Designing a minibinder for the exodeoxyribonuclease 7 small subunit

A lone tryptophan stands among leucines and charged side chains on the helical surface of the target, the exodeoxyribonuclease 7 small subunit from Bifidobacteriaceae. An 82-residue minibinder meets this surface with its first two helices. All structures and outcomes here are computed predictions, with no measured affinities behind them.

Target sequence: MSTNTTDNGETVTMKGMTEEDKARVDAMSYEDARDQLAKIVKQLEHGGMSLEDSLRYWQIGEALADRAQALLSEVRSQLDAARDKQQAGAEHAGTQR

Starting binder: DEEEEQEAALAFWLEIKKFYKALQRAIRKSGISPEERRKLARFIRRRFIRRKRRIYAELNGDEGEAEEEIEEAEEEEEEEEE

Predicted starting complex, target first:
Amino acid sequence: MSTNTTDNGETVTMKGMTEEDKARVDAMSYEDARDQLAKIVKQLEHGGMSLEDSLRYWQIGEALADRAQALLSEVRSQLDAARDKQQAGAEHAGTQR
Amino acid sequence: DEEEEQEAALAFWLEIKKFYKALQRAIRKSGISPEERRKLARFIRRRFIRRKRRIYAELNGDEGEAEEEIEEAEEEEEEEEE
């Protein structure tokens, strides 16, 4: 439940995601995170949610978006590193950006 | 490969646009005080612009231009009535 919070100082659990939720998101593939984000979007577009539910979906959606974007950035970094090794001082002038 | 990366980044961007638009609508319909609604809307817009910058850099490979867009968006937020 809470981690290191005092017994009487319990924080609202929906202030953010639980540690298990964060761990689950951190284990997702890009496709999984994107698919889950799409489900969040459909729920928000459907409407009929309370503010509390919308804020909960917002937090979950931000975590999913962060995960998906981090994975895209990792792939881009790997592609850039491979390209830099191949282009080390040779033909960068002829490459378009 | 790079084409697959760009297609993935574009699809992600389209979903991101829907996400923040839906959030803004949900906040607008929530019935909270105008002051809290403005605070949430501003925070959501700031998150959207920062994520747009990162996605745009992924698509174009130019981080400098994305950084300028974030600074412009922060200026626009300061010009909004509070």
């Amino acid at each position: 439940m809470s981690t290191n919070t005092t017994d009487n100082g319990e924080t609202v659990t929906m202030k953010g995601m639980t540690e298990e939720d964060k761990a689950r998101v951190d284990a997702m593939s890009y496709e999984d995170a994107r698919d889950q984000l799409a489900k969040i979007v459909k729920q928000l577009e459907h409407g009929g949610m309370s503010l509390e539910d919308s804020l909960r979906y917002w937090q979950i959606g931000e975590a999913l978006a962060d995960r998906a974007q981090a994975l895209l950035s990792e792939v881009r970094s790997q592609l850039d590193a491979a390209r830099d090794k191949q282009q080390a001082g040779a033909e960068h002038a002829g490459t378009q950006r | 490969d790079e084409e697959e990366e760009q297609e993935a980044a574009l699809a992600f961007w389209l979903e991101i646009k829907k996400f923040y638009k839906a959030l803004q609508r949900a906040i607008r319909k929530s019935g909270i005080s105008p002051e809290e609604r403005r605070k949430l809307a501003r925070f959501i817009r700031r998150r959207f612009i920062r994520r747009k910058r990162r996605i745009y850099a992924e698509l174009n490979g130019d981080e400098g231009e994305a950084e300028e867009e974030i600074e412009e968006a922060e200026e626009e937020e300061e010009e909004e009535e509070e």

Each step applies three binder mutations to the baseline, the best design so far, so explanations that single out one mutation are inferences.

Step 1. What do A11D, E15I and E58L do to the starting design? Result: They are predicted to stabilize the complex and enter the baseline. On binder helix 1, Asp11 gains a salt bridge to target Arg34, while Ile15 lies against target Arg34 and Leu37. On helix 2, Leu58 keeps glutamate's contacts with target Leu72, Ser73 and Arg76. Pairing one charge and removing two others from beside leucines plausibly helps.

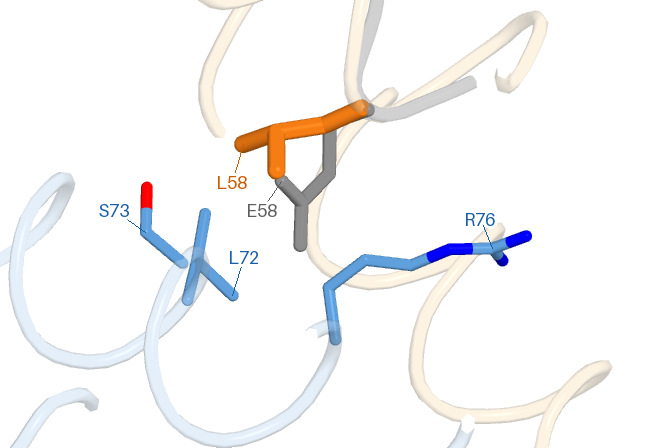
E58L beside target Leu72, Ser73 and Arg76, with the old side chain gray, the new one orange and target residues blue. Each close-up shows one of several predicted models, with close polar atoms joined by dashes; the text goes by what most predictions agree on, which may be fewer bonds.

Step 2. How do I16F, A22R and L58Y fare? Result: Predicted stability is about the same, so the baseline stays. Binder Phe16 settles against target Leu37 and Ala65, Arg22 pairs with target Glu45, and Tyr58 hydrogen-bonds to the target's Leu72 backbone. However, binder Phe12 shifts away from target Gln69 and Leu72, perhaps offsetting these gains.

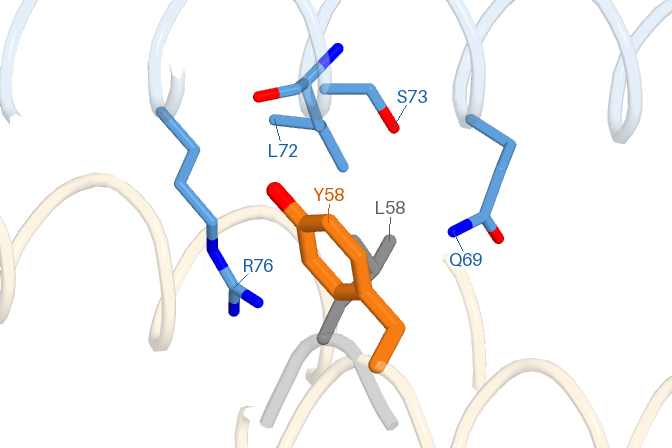
L58Y near target Gln69, Leu72, Ser73 and Arg76, with the old binder overlaid on the new pose.

Step 3. What follows from A9Y, I16L and L58H? Result: The set is predicted to destabilize the complex and is dropped. Binder Tyr9 reaches target Leu72, and binder Leu16 remains marginal. The more polar His58 loses leucine's packing against target Leu72, Ser73 and Arg76, a likely cost.

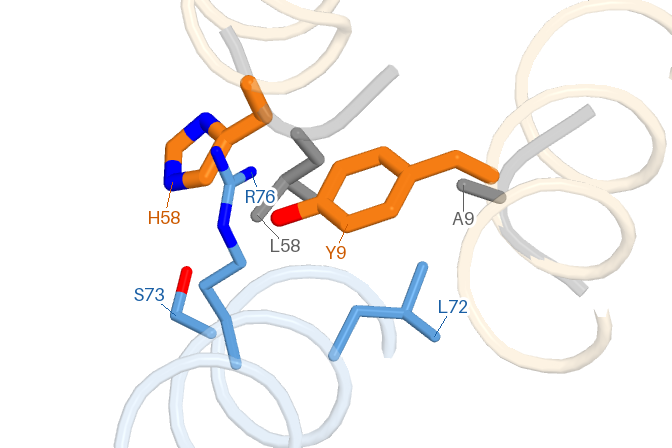
L58H and A9Y with target Leu72, Ser73 and Arg76.

Step 4. What if helix 1 takes F12E, I16W and A22W? Result: A large destabilization is predicted, and the baseline stands. Binder Phe12 nestles among target Ala65, Ala68, Gln69 and Leu72, whereas glutamate only grazes the target. Both new tryptophans add contacts, so a charge replacing the ring in this mostly nonpolar patch is the main suspect, though their bulk may also matter.

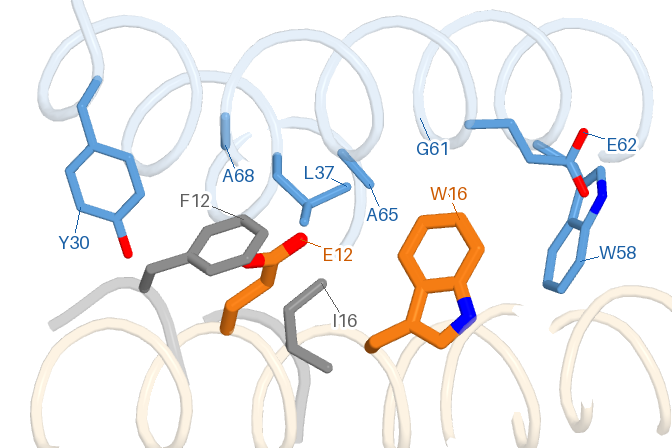
F12E and I16W with target residues including Leu37, Trp58, Ala65 and Ala68.

Step 5. How does the complex respond to D1G, A8K and F19L? Result: These mutations are predicted to stabilize it, and all carry forward. Binder Lys8 keeps alanine's contacts with target Tyr30 and extends to target Leu72. Binder Leu19 touches less than phenylalanine, retaining target Val41 and Trp58, but its neighbor Tyr20 now packs against and hydrogen-bonds to that tryptophan. The smaller side chain may let the helix seat better. Binder Gly1 stays peripheral.

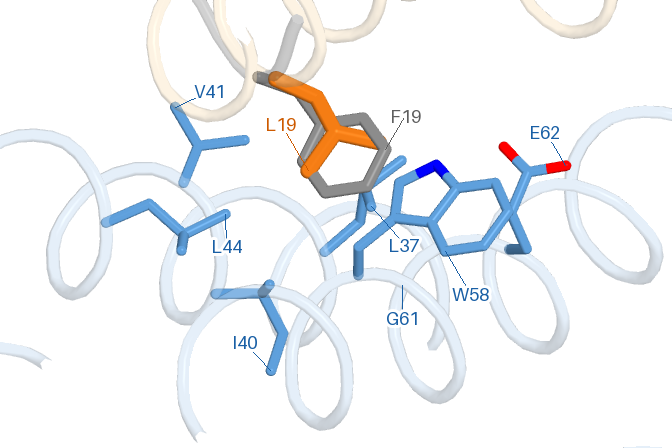
F19L with target residues including Leu37, Val41, Leu44 and Trp58.

Step 6. What comes of A26I, R51T and N60Q? Result: Destabilization is predicted, so none is kept. On binder helix 2, Arg51 forms salt bridges with target Glu62 and Asp66 and a hydrogen bond with target Gln69. Short, neutral threonine loses them all, which probably outweighs binder Ile26's new packing against target Leu44 and Ser54.

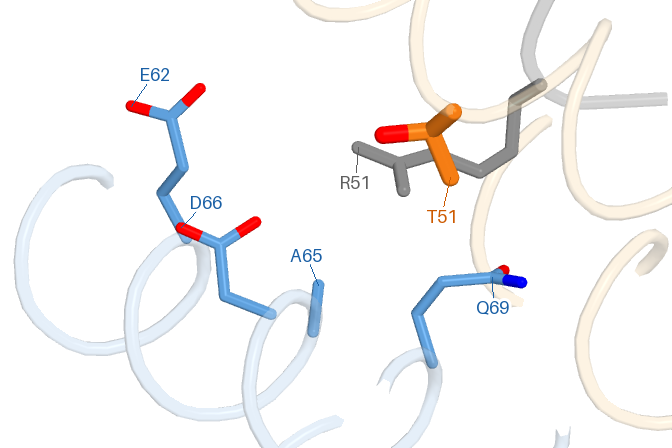
R51T with target Glu62, Ala65, Asp66 and Gln69.

Step 7. Where do Q6E, K18R and L58I lead? Result: The complex is predicted to be about as stable as before, leaving the baseline in place. Binder Arg18 adds a salt bridge to target Glu45 without evident net benefit, and Glu6 has no lasting partner. Binder Ile58 preserves contact with target Leu72 and Ser73, suggesting it can stand in for leucine.

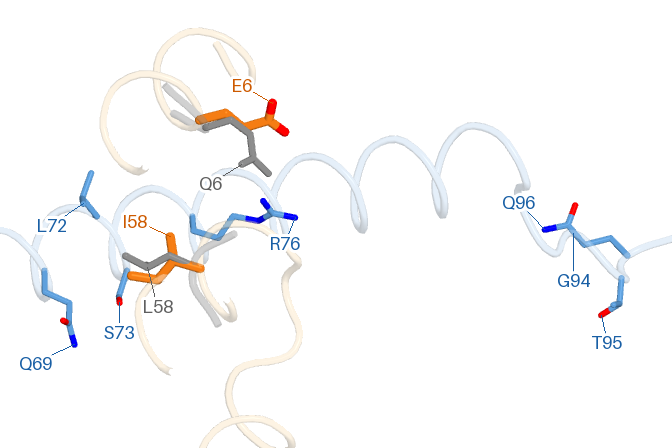
L58I and Q6E with target residues including Gln69, Leu72, Ser73 and Arg76.

Step 8. What is the effect of L10N, A26V and R51Y? Result: Together they are predicted to destabilize the complex and are discarded. Binder Tyr51 hydrogen-bonds to target Asp66 and the Glu62 backbone, but cannot replace arginine's salt bridges. Losing that charge seems to matter more than binder Val26 gaining contact with target Ser54. Binder position 10 stays off the interface.

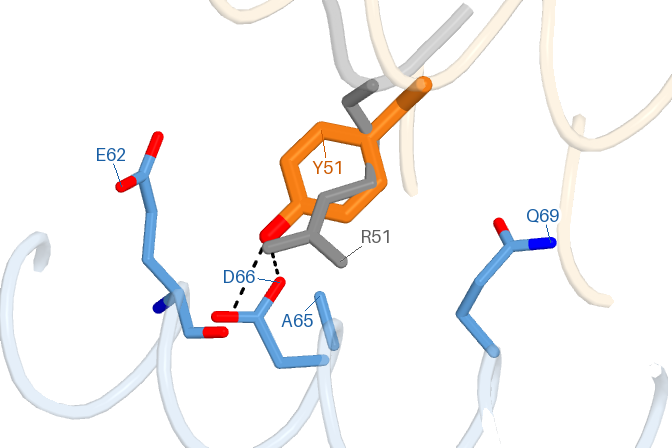
R51Y with target Glu62, Ala65, Asp66 and Gln69.

Step 9. What about Q6E, I15L and I70V? Result: The prediction is essentially unchanged, as is the baseline. Binder Leu15 covers target Arg34 and Leu37 as isoleucine does and adds Ala38, so either hydrophobic side chain appears suitable. Binder Glu6 and Val70, the latter on helix 3, make no persistent target contact.

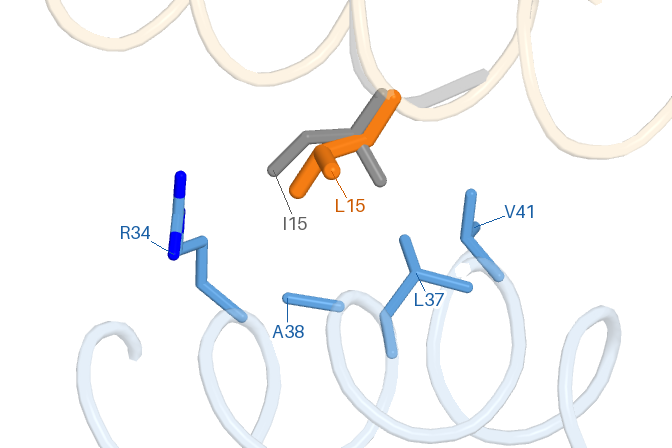
I15L with target Arg34, Leu37, Ala38 and Val41.

Step 10. How do L10F, L23F and R51K compare with the baseline? Result: They are predicted to destabilize the complex and are set aside. Binder Lys51 keeps the salt bridges to target Glu62 and Asp66 but loses packing against Ala65 and Asp66, hinting that arginine's broad, flat tip matters beyond its charge. Binder Phe23 retains leucine's partners, while elsewhere Asp11 loses its bridge to target Arg34.

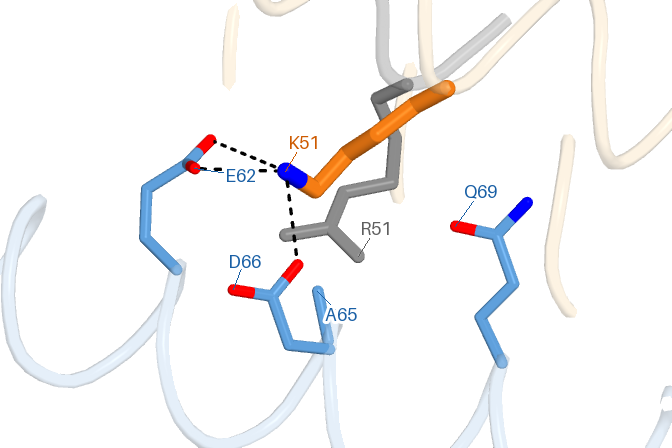
R51K with target Glu62, Ala65, Asp66 and Gln69.

Step 11. What happens with G1L, L58V and L59I? Result: A less stable complex is predicted, and the baseline holds. Binder Val58 gives up target Gln69, but so does the tolerated isoleucine of step 7, and binder Leu1 and Ile59 hardly engage. Binder Tyr20's lost hold on target Trp58 may contribute, though the contacts offer no clear cause.

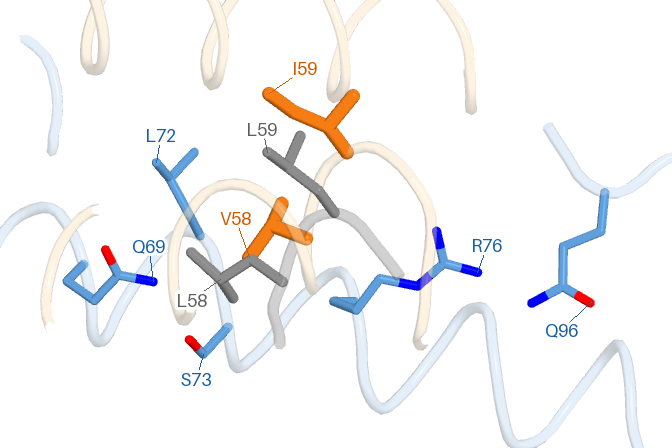
L58V and L59I with target residues including Gln69, Leu72, Ser73 and Arg76.

Step 12. What do E5L, Y20S and N60F bring? Result: Their predicted effect is roughly neutral, and they are not adopted. Binder Leu5 adds target Leu72 and Arg76 to glutamate's contacts with Val75 and Leu79. Binder Ser20 surrenders tyrosine's hydrogen bonds to target Trp58 and Glu62, and Phe60 finds no partner. Gain and loss may cancel.

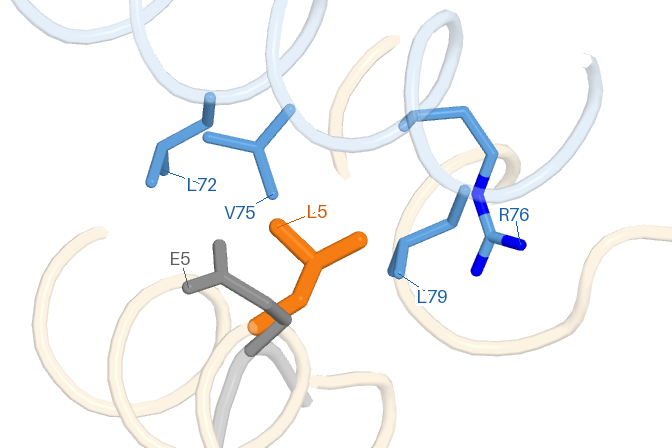
E5L with target Leu72, Val75, Arg76 and Leu79.

Step 13. How do I27V, R47K and N60F play out? Result: Modelled stability hardly moves, and the baseline is retained. Binder Lys47 rests against target Trp58 just as arginine does, probably because both offer a long aliphatic stem. Binder Val27 and Phe60 have little or no target contact.

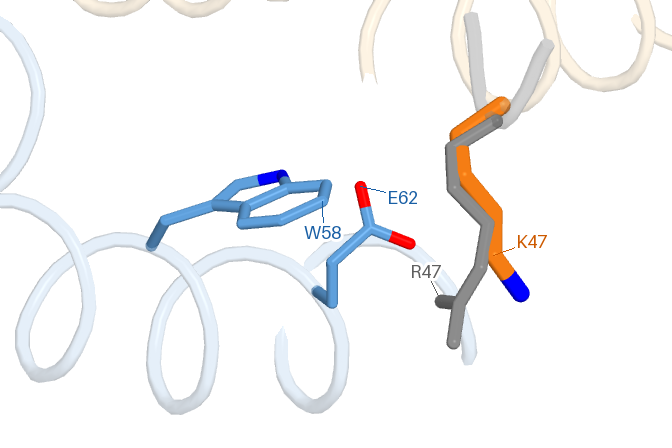
R47K with target Trp58 and Glu62.

Step 14. What changes with G1K, K8P and I55V? Result: The trio is predicted to destabilize the complex and is left behind. Binder Pro8 keeps target Tyr30 but loses Leu72, and proline may distort helix 1. Consistent with that, binder Glu2 parts from target Arg83, and binder Glu5 from target Val75. The other two positions remain peripheral.

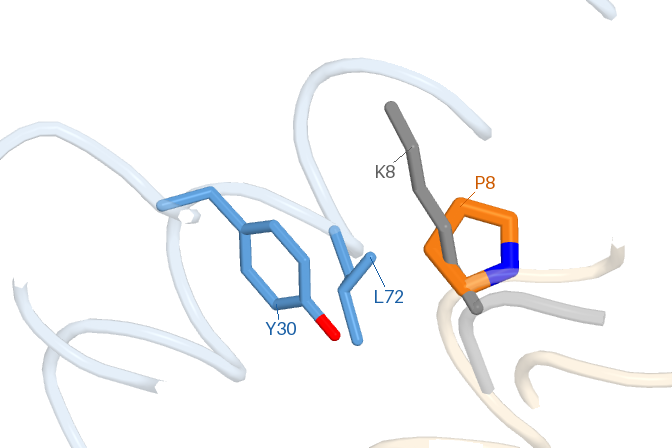
K8P with target Tyr30 and Leu72.

Step 15. What if the binder carries E2Y, L59S and G61Y? Result: The predicted effect is destabilizing, so the baseline stays. Binder Tyr2 trades the salt bridge with target Arg83 for packing against Arg76 and Leu79 and hydrogen bonds to Asp80. Binder Ser59 and Tyr61 do not engage, and Tyr20 lets go of target Trp58. Either loss could contribute.

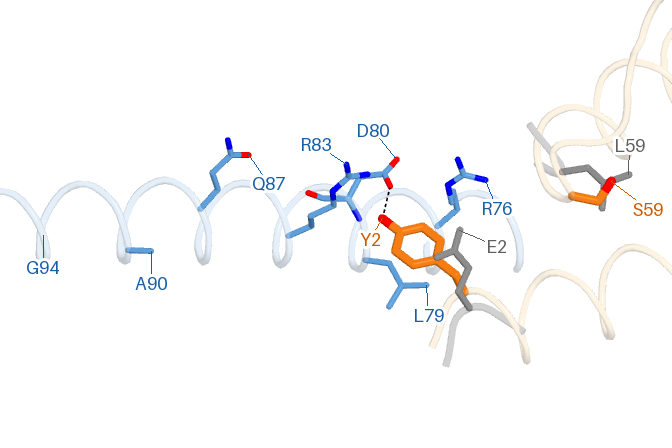
E2Y and L59S with target residues including Arg76, Leu79, Asp80 and Arg83.

Step 16. How does the design respond to L23A, I27V and E69T? Result: No appreciable change in stability is predicted, and none carries forward. Binder Ala23 keeps target Trp58 while losing Ser54 and Leu55, and binder Leu19 picks up target Leu37. With the other two mutations scarcely involved, bulk at binder position 23 appears dispensable.

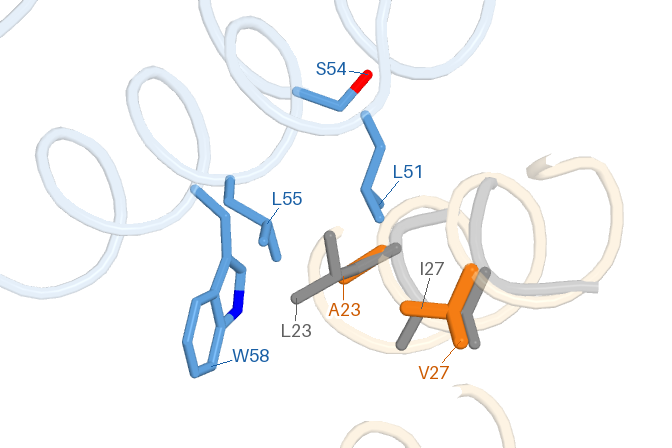
L23A and I27V with target Leu51, Ser54, Leu55 and Trp58.

The best design comes from step 5 and combines D1G, A8K, A11D, E15I, F19L and E58L. Its complex is predicted to be far more stable than the starting one, with a confidently modelled interface.

Final binder: GEEEEQEKALDFWLIIKKLYKALQRAIRKSGISPEERRKLARFIRRRFIRRKRRIYALLNGDEGEAEEEIEEAEEEEEEEEE

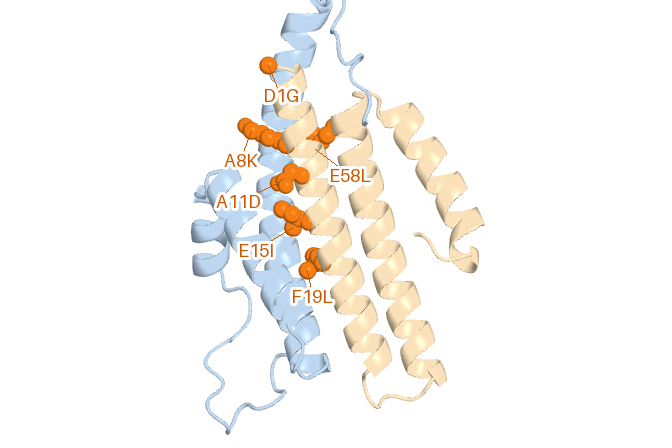
The whole final complex, with the target pale blue, the binder pale orange and side chains that differ from the start as orange spheres.

What does this target want from a binder? Along binder helix 1, the predictions favor Phe12 in the patch around target Ala65 and Leu72, aspartate at 11 facing target Arg34, and isoleucine or leucine at 15 against target Leu37. Binder Lys8 beside target Tyr30 and binder Leu19 beside target Trp58 belong to a favored combination, though neither is tested alone. On helix 2, the predictions favor arginine at 51 between target Glu62 and Asp66, and leucine at 58 against target Leu72, with isoleucine or tyrosine apparently tolerated.

The disfavored designs include those with glutamate at binder position 12, proline at 8, tyrosine at 2, histidine or valine at 58, or any tested replacement for Arg51, even lysine. Added contacts alone do not reliably improve predicted stability, especially when existing nonpolar packing or charge pairs are lost.